# Editing a minibinder against a DUF4442 domain-containing protein from Myxococcota

Target sequence: MRLSQALPNWIPLKLDLSRFGESNPIREVWDRLSGLPGGTIIFSRFLGMLAPYSGTIKAHVVELRHGYARVLMEDRRAVRNHLDSVHAIALINLAEITTGVAMMYGIPDDARGILRGLSIEYLKKARGTIQGECHVDPPDSNEKRAYTVEAVLTDTNGELVARAKADWLIGPKR

Starting binder: MSEDERRLRTLEQLLEILISMYRLAAYAQEHDGGVDPAILEDLERMIEAVQEEIAEVRRRMAQ

Structure prediction before any mutation:
Amino acid sequence: MRLSQALPNWIPLKLDLSRFGESNPIREVWDRLSGLPGGTIIFSRFLGMLAPYSGTIKAHVVELRHGYARVLMEDRRAVRNHLDSVHAIALINLAEITTGVAMMYGIPDDARGILRGLSIEYLKKARGTIQGECHVDPPDSNEKRAYTVEAVLTDTNGELVARAKADWLIGPKR
Amino acid sequence: MSEDERRLRTLEQLLEILISMYRLAAYAQEHDGGVDPAILEDLERMIEAVQEEIAEVRRRMAQ
Repeated sequence: MRLSQALPNWIPLKLDLSRFGESNPIREVWDRLSGLPGGTIIFSRFLGMLAPYSGTIKAHVVELRHGYARVLMEDRRAVRNHLDSVHAIALINLAEITTGVAMMYGIPDDARGILRGLSIEYLKKARGTIQGECHVDPPDSNEKRAYTVEAVLTDTNGELVARAKADWLIGPKR
Repeated sequence: MSEDERRLRTLEQLLEILISMYRLAAYAQEHDGGVDPAILEDLERMIEAVQEEIAEVRRRMAQ
């Protein structure tokens, strides 16, 4: 794959996107990338570029399918608090990403989502790589409605370190 | 399969990936208060470059 070699800076664009319809863009990018070597890393880095604040935790979406996401966050110095544990804000950001990709992957092509609320319960000091996991039953219509989506955060021993709830408002694309 | 046929297949797969990434960036622009416009501009340039290479390979194959 020669993705890194196609970078001329000044070619005029003639892209017509009308042919591509109202498809679910996060599902399209994931489905095209995830089967390639390094594709989950490329996907995860691209999401971090689009949302730079969330990109600071360098989350790695390792599994994403209808109704499910699994995301890893490494215990880097940049995500630690002053007590040498993973920062509480990094943990809730991991939960936001995990619930967000799980829901957005699964919603219909004519739907969109907006995060309206986010809460987390911290149960144990977090150290080492943290896994975010989300099981969700995405809606099959674009009817405007709010959904509470849960993420569980576990350490490398499989022990629960936090539990989060995200309130996603799903409705029609404009 | 010829080298041109192999290259064309690779370029077409790359084009599909780049278009999907552009659509995701455009979606994020609408929903997250905007993304860095340089991201969209860079994706547009890459898409055009790949489309031009596809056209060149197709011209070679038609000779």

All structures and binding outcomes here are computed predictions, not measurements.

## Step 1: I19L and A28P

The binder is altered by I19L and A28P, and its predicted grip loosens. In the template, the best design so far, Ile19 lies against target Phe20, while Ala28 has no steady partner. The variant cannot be placed reliably. Proline may disrupt helix 1, though the edits are not separated.

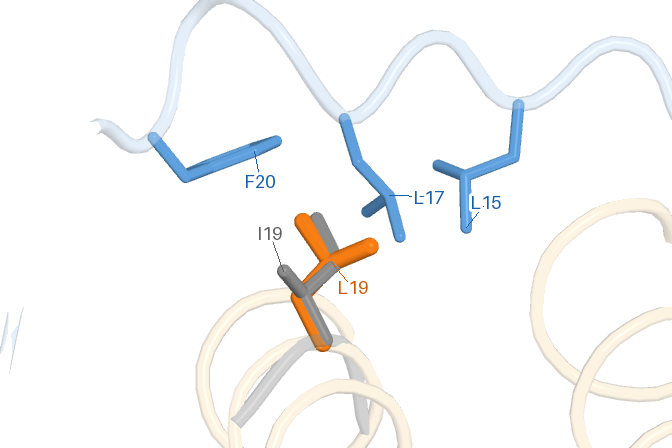
I19L overlaid on the earlier pose near target Leu15, Leu17 and Phe20, with the old side chain gray, the new one orange and target residues blue. In every panel, a dashed line is a polar contact in that particular model; the discussion ignores those that don't recur across predictions.

## Step 2: L43S and E44Y

With L43S and E44Y in place, the binder is predicted to underperform the template. In helix 2, Leu43 rests on target Phe46, and Glu44 makes no lasting contact. No dependable pose emerges, plausibly because serine is too small and polar to cover that ring.

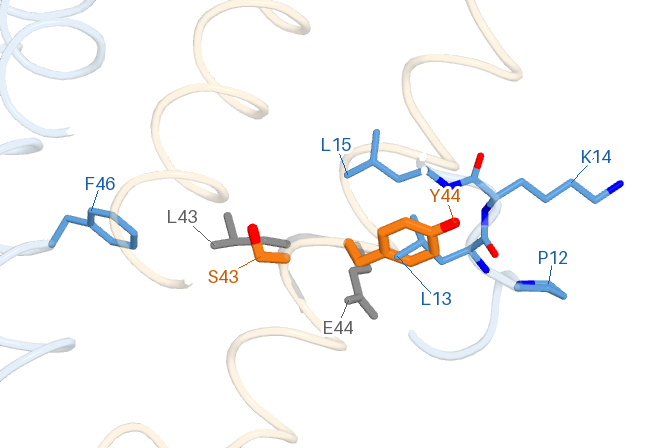
L43S and E44Y overlaid on the earlier pose, with target Leu13, Lys14 and Phe46.

## Step 3: L43D

Under L43D, predicted affinity moves downward, and the pose is again uncertain. This lone edit puts a charge where leucine meets target Phe46. Together with step 2, it suggests that position 43 needs a hydrophobic side chain.

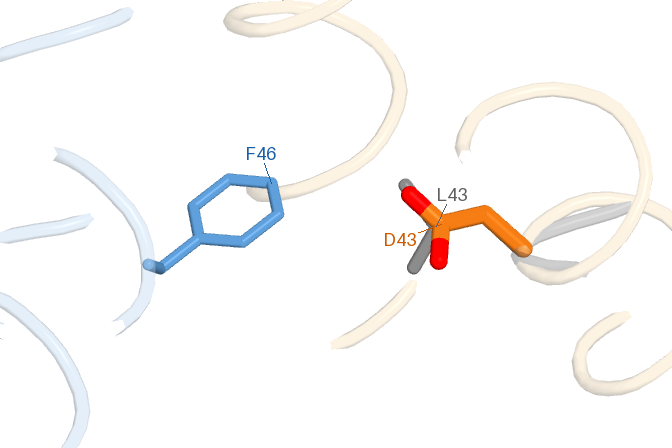
L43D overlaid on the earlier pose beside target Phe46.

## Step 4: A25V and I39M

A25V and I39M weaken the modelled grip and leave the binder's placement unresolved. Ala25 in helix 1 only grazes target Phe46 and Leu50, while Ile39 in helix 2 sits against target Met49 and Leu50. Both replacements remain hydrophobic, so shape may be the problem.

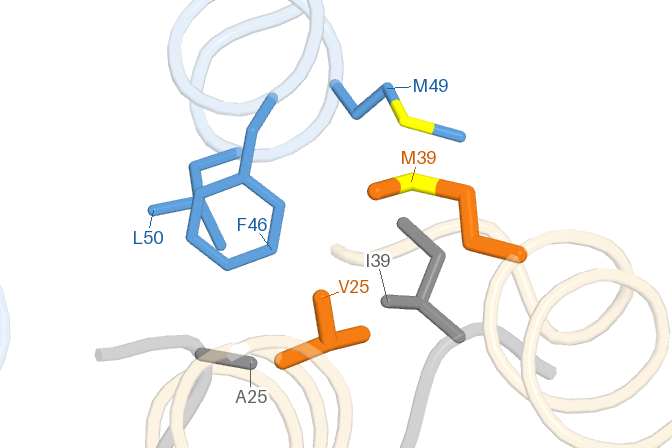
A25V and I39M with target Phe46, Met49 and Leu50.

## Step 5: E16Y and E44D

Carrying E16Y and E44D, the binder falls behind the template in the prediction and finds no convincing pose. Glu16 forms a salt bridge with target Arg32, which tyrosine cannot reproduce. That makes E16Y the likelier cause, since Glu44 has no steady partner.

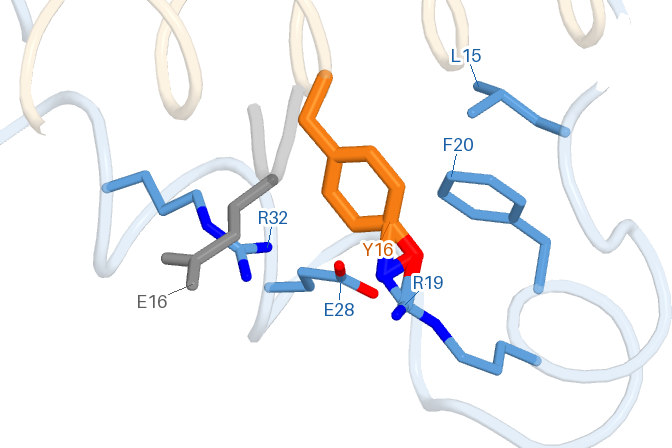
E16Y with target Phe20, Glu28 and Arg32.

## Step 6: R45Y

Computed affinity drops under R45Y, and the pose becomes unreliable. Arg45 in helix 2 has no stable target contact to lose, so the contacts do not explain this.

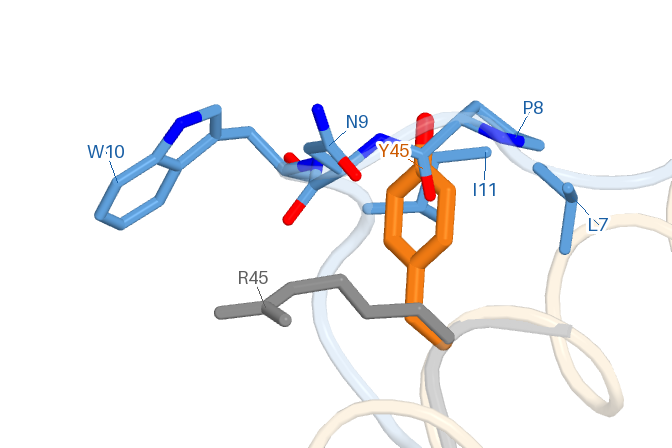
R45Y overlaid on the earlier pose near target Leu7, Asn9 and Trp10.

## Step 7: E52R

E52R tightens the predicted grip and enters the template. Neither glutamate nor arginine at this helix 2 position steadily touches the target, but binder Arg23 gains a hydrogen bond to the backbone of target Phe20. The charge reversal presumably acts indirectly.

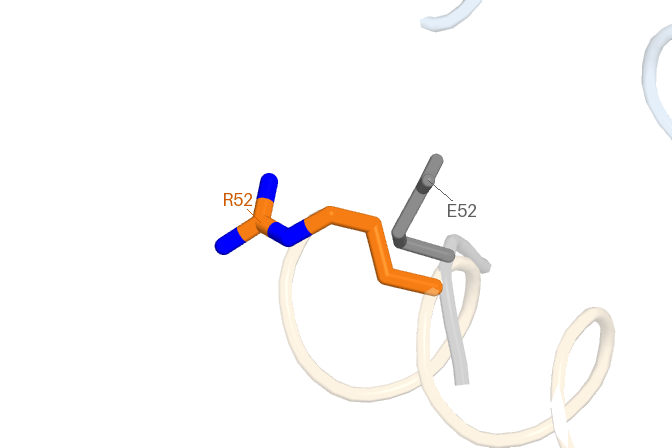
E52R, with no target residue close enough to draw.

## Step 8: I17V

With I17V, the binder is expected to bind less well than the template. Ile17 in helix 1 leans on target Leu33; valine touches both Leu33 and Arg32, and the pose shifts. Binder Glu48 reaches target Leu3, but binder Ile19 leaves target Leu15 and Arg23 loses its new hydrogen bond. Isoleucine's extra carbon may help keep the helix seated.

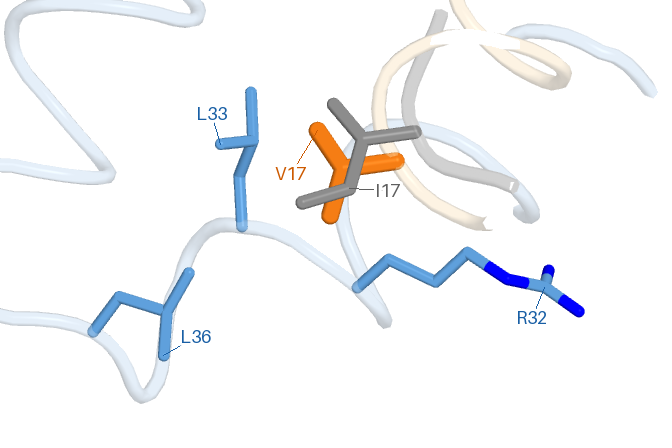
I17V with target Arg32, Leu33 and Leu36.

## Step 9: S20E and A25R

Under S20E and A25R, predicted affinity falls steeply and no trustworthy pose remains. Ser20 fits against target Glu28 and Val29 and hydrogen-bonds to Arg32. Glutamate there could crowd the site and repel Glu28, while arginine at 25 brings bulk and charge toward target Phe46 and Leu50. Either could be responsible.

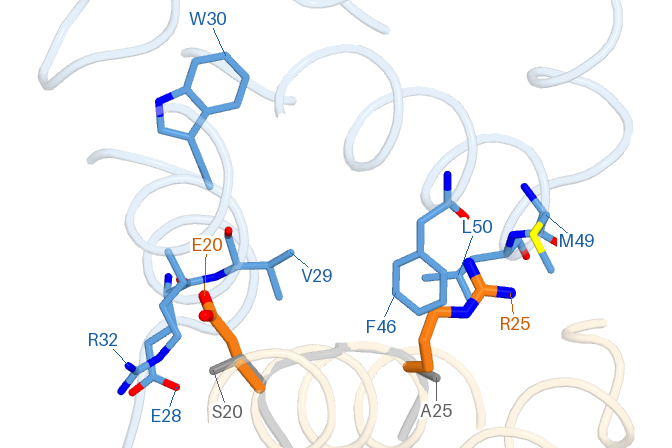
S20E and A25R overlaid on the earlier pose, with target Glu28, Val29, Arg32, Phe46 and Leu50.

## Step 10: S20A and Y27F

S20A and Y27F strengthen the predicted grip greatly, and both are carried forward. Each removes a hydroxyl. Ala20 stays against target Glu28 and Val29 but gives up the hydrogen bond to Arg32. Phe27 keeps tyrosine's contact with target Pro25 and adds Arg112 and Lys173. The pose shifts, and binder Glu16 stops resting on target Arg32. A less polar face may seat better, though neither edit can be credited alone.

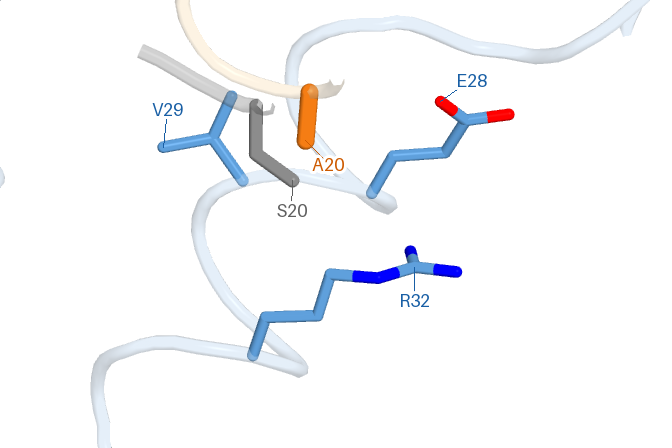
S20A with target Glu28, Val29 and Arg32.

## Step 11: H31E

With H31E, the binder roughly matches the template in the prediction, so the edit is not kept. His31, late in helix 1, lies against target Arg112, and glutamate turns this into a salt bridge. Meanwhile Val35 in the binder's loop loses target Leu50, perhaps offsetting the gain.

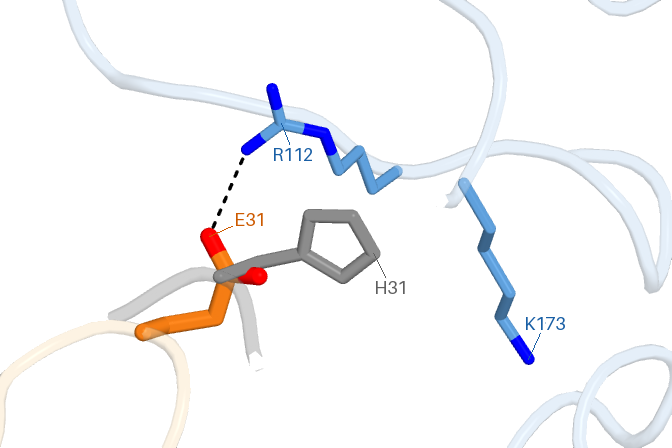
H31E with target Arg112 and Lys173.

## Step 12: L11V and L24M

Modelled affinity declines under L11V and L24M. Position 11 has no steady target contact either way. Met24 touches the same hydrophobic patch as Leu24: target Pro25, Ile26, Val29, Phe46 and Leu50. The contacts leave the loss unexplained, though methionine's flexibility or valine's poorer helix propensity could contribute.

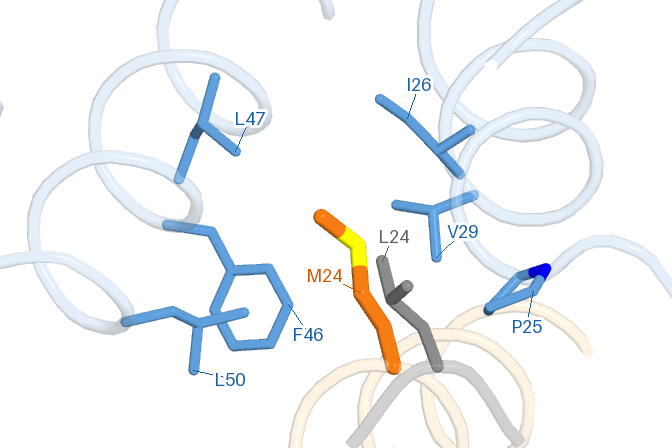
L24M with target Pro25, Ile26, Val29, Phe46 and Leu50.

## Step 13: E30H and H31E

The binder takes E30H and H31E, and its predicted grip firms; both join the template. Glu30 had no steady partner, whereas His30 meets target Phe20. Glu31 again forms a salt bridge with target Arg112, and now also contacts Arg174, hydrogen-bonding to it through the binder's backbone. As the pose shifts, binder Ile19 leaves target Phe20 and binder Val35 leaves target Leu50. Since H31E alone was neutral, the gain seems to need His30, by itself or in concert with Glu31.

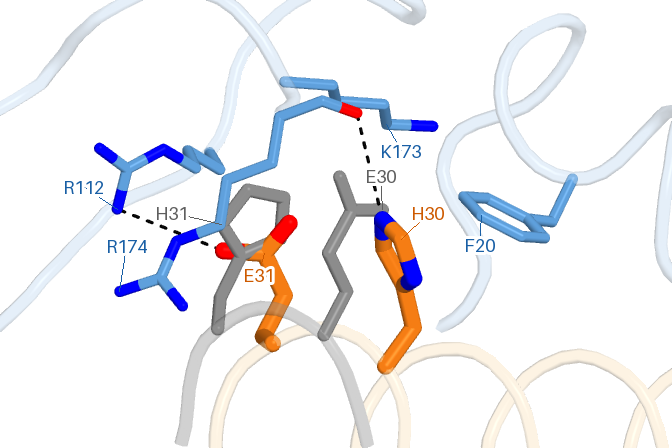
E30H and H31E with target Phe20, Arg112, Lys173 and Arg174.

## Step 14: E16D and A20M

With E16D and A20M, the binder is predicted to trail the template badly, and its position becomes uncertain. Glu16 by now only brushes target Arg32, whereas Ala20 sits close against target Glu28 and Val29. Methionine probably overfills that space, echoing step 9, although neither large residue is tested alone.

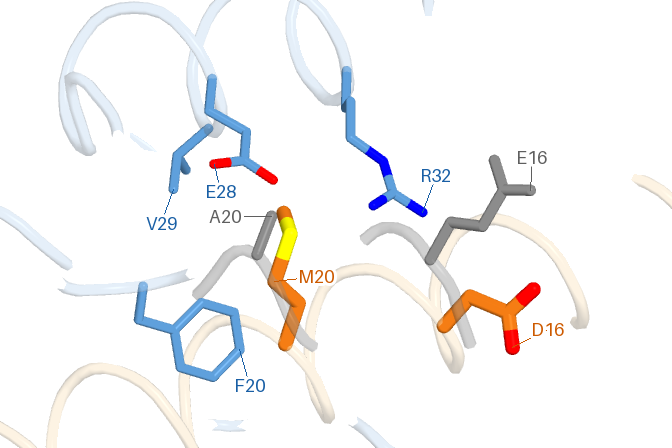
E16D and A20M with target Glu28, Val29 and Arg32.

## Step 15: A26R and D32Y

Under A26R and D32Y, predicted affinity hardly moves, and the template stands. Position 26 trades target Leu17 for Phe20. Tyr32, replacing an unengaged aspartate, touches target Gly113 and hydrogen-bonds to its backbone. Binder Glu31 adds a contact with target Lys173 and a hydrogen bond to the backbone of Arg174. The extra contacts bring no evident net benefit.

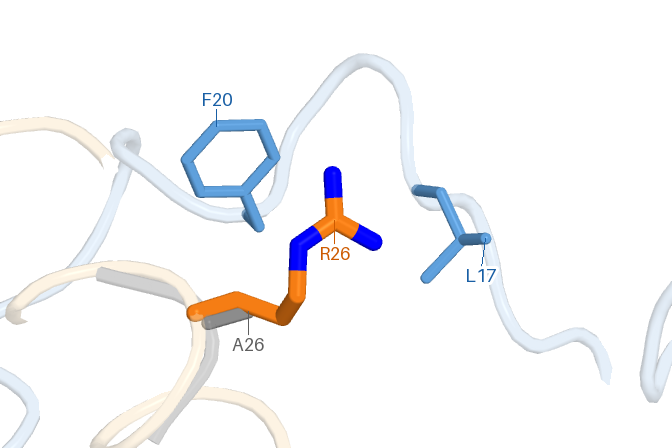
A26R with target Leu17 and Phe20.

## Step 16: E16S

E16S loosens the computed grip. Serine hydrogen-bonds to target Arg32, which glutamate only skimmed, and binder Glu31 gains a hydrogen bond to the backbone of target Arg174, so the contacts do not account for the decline. A long acidic side chain near Arg32 may help even without close contact, which would also fit the tyrosine and aspartate variants.

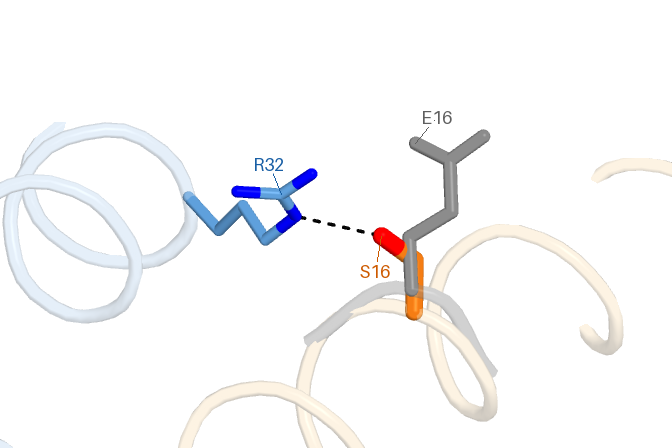
E16S beside target Arg32.

## Step 17: R23W and R52W

Given R23W and R52W, the binder is expected to fall far short of the template, and no settled pose is found. Arg23 hydrogen-bonds to target Ser23, a role that a rigid, bulky tryptophan would struggle to fill. Arg52 has no steady target contact, but it was a helpful edit earlier, so its loss may matter too.

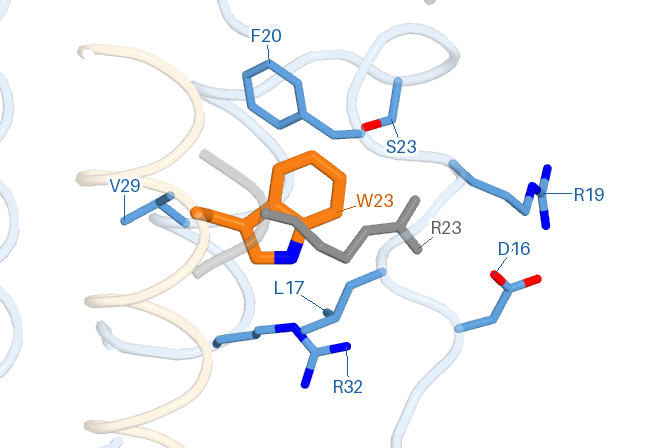
R23W with target Arg19, Phe20 and Ser23.

## Step 18: R23N and A26R

Under R23N and A26R, predicted affinity drops sharply. Asn23 loses the hydrogen bond to target Ser23 and only grazes target Phe20. Arg26 again swaps target Leu17 for Phe20, and the backbone of binder His30 gains a hydrogen bond to target Arg174. Because A26R was tolerated alongside D32Y, suspicion falls on losing the reach and charge of Arg23.

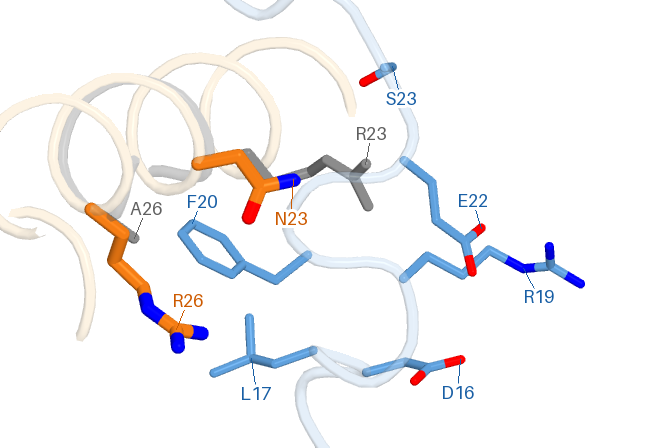
R23N and A26R with target Leu17, Phe20 and Ser23.

## The resulting design

The best design is the template from step 13, carrying S20A, Y27F, E30H, H31E and E52R. It is predicted to bind far better than the start, with a confidently modelled interface.

Final binder: MSEDERRLRTLEQLLEILIAMYRLAAFAQHEDGGVDPAILEDLERMIEAVQREIAEVRRRMAQ

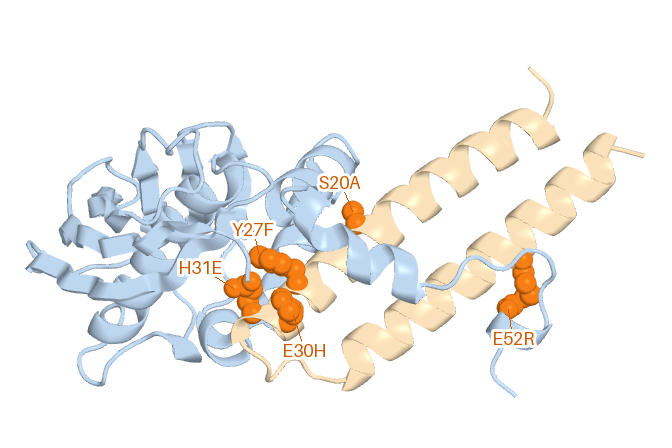
The final complex, with the target pale blue, the binder pale orange and side chains that differ from the start as orange spheres.

## What this target wants

The predictions favor a hydrophobic center. From helix 1, binder Leu24 covers target Pro25, Ile26, Val29, Phe46 and Leu50, flanked by Met21 on target Val29 and Phe46 and by Ile17 on target Arg32 and Leu33. From helix 2, Ile39 meets target Met49 and Leu50, and Leu43 meets Phe46. Position 20 appears to need a small residue against target Glu28 and Val29, with alanine doing best in the company of Phe27, whose ring reaches target Phe20, Pro25 and Lys173.

Around this center, the models favor Arg23 bonding to target Ser23, His30 on target Phe20 together with Glu31 at target Arg112 and Arg174, glutamate at 16 and arginine at 52. Binder Tyr22 on target Leu13, Ala26 on target Leu17, and Glu48 and Gln51 on target Trp10 complete the interface, though none is tested alone.

The predictions argue against a polar residue at 43, shortening Ile17, and replacing Glu16 or Arg45. Less certainly, since these edits came in pairs, they discourage bulk at 20 or 25, methionine at 24 or 39, proline at 28 and giving up Arg23. An added hydrogen bond or salt bridge does not by itself promise better predicted binding.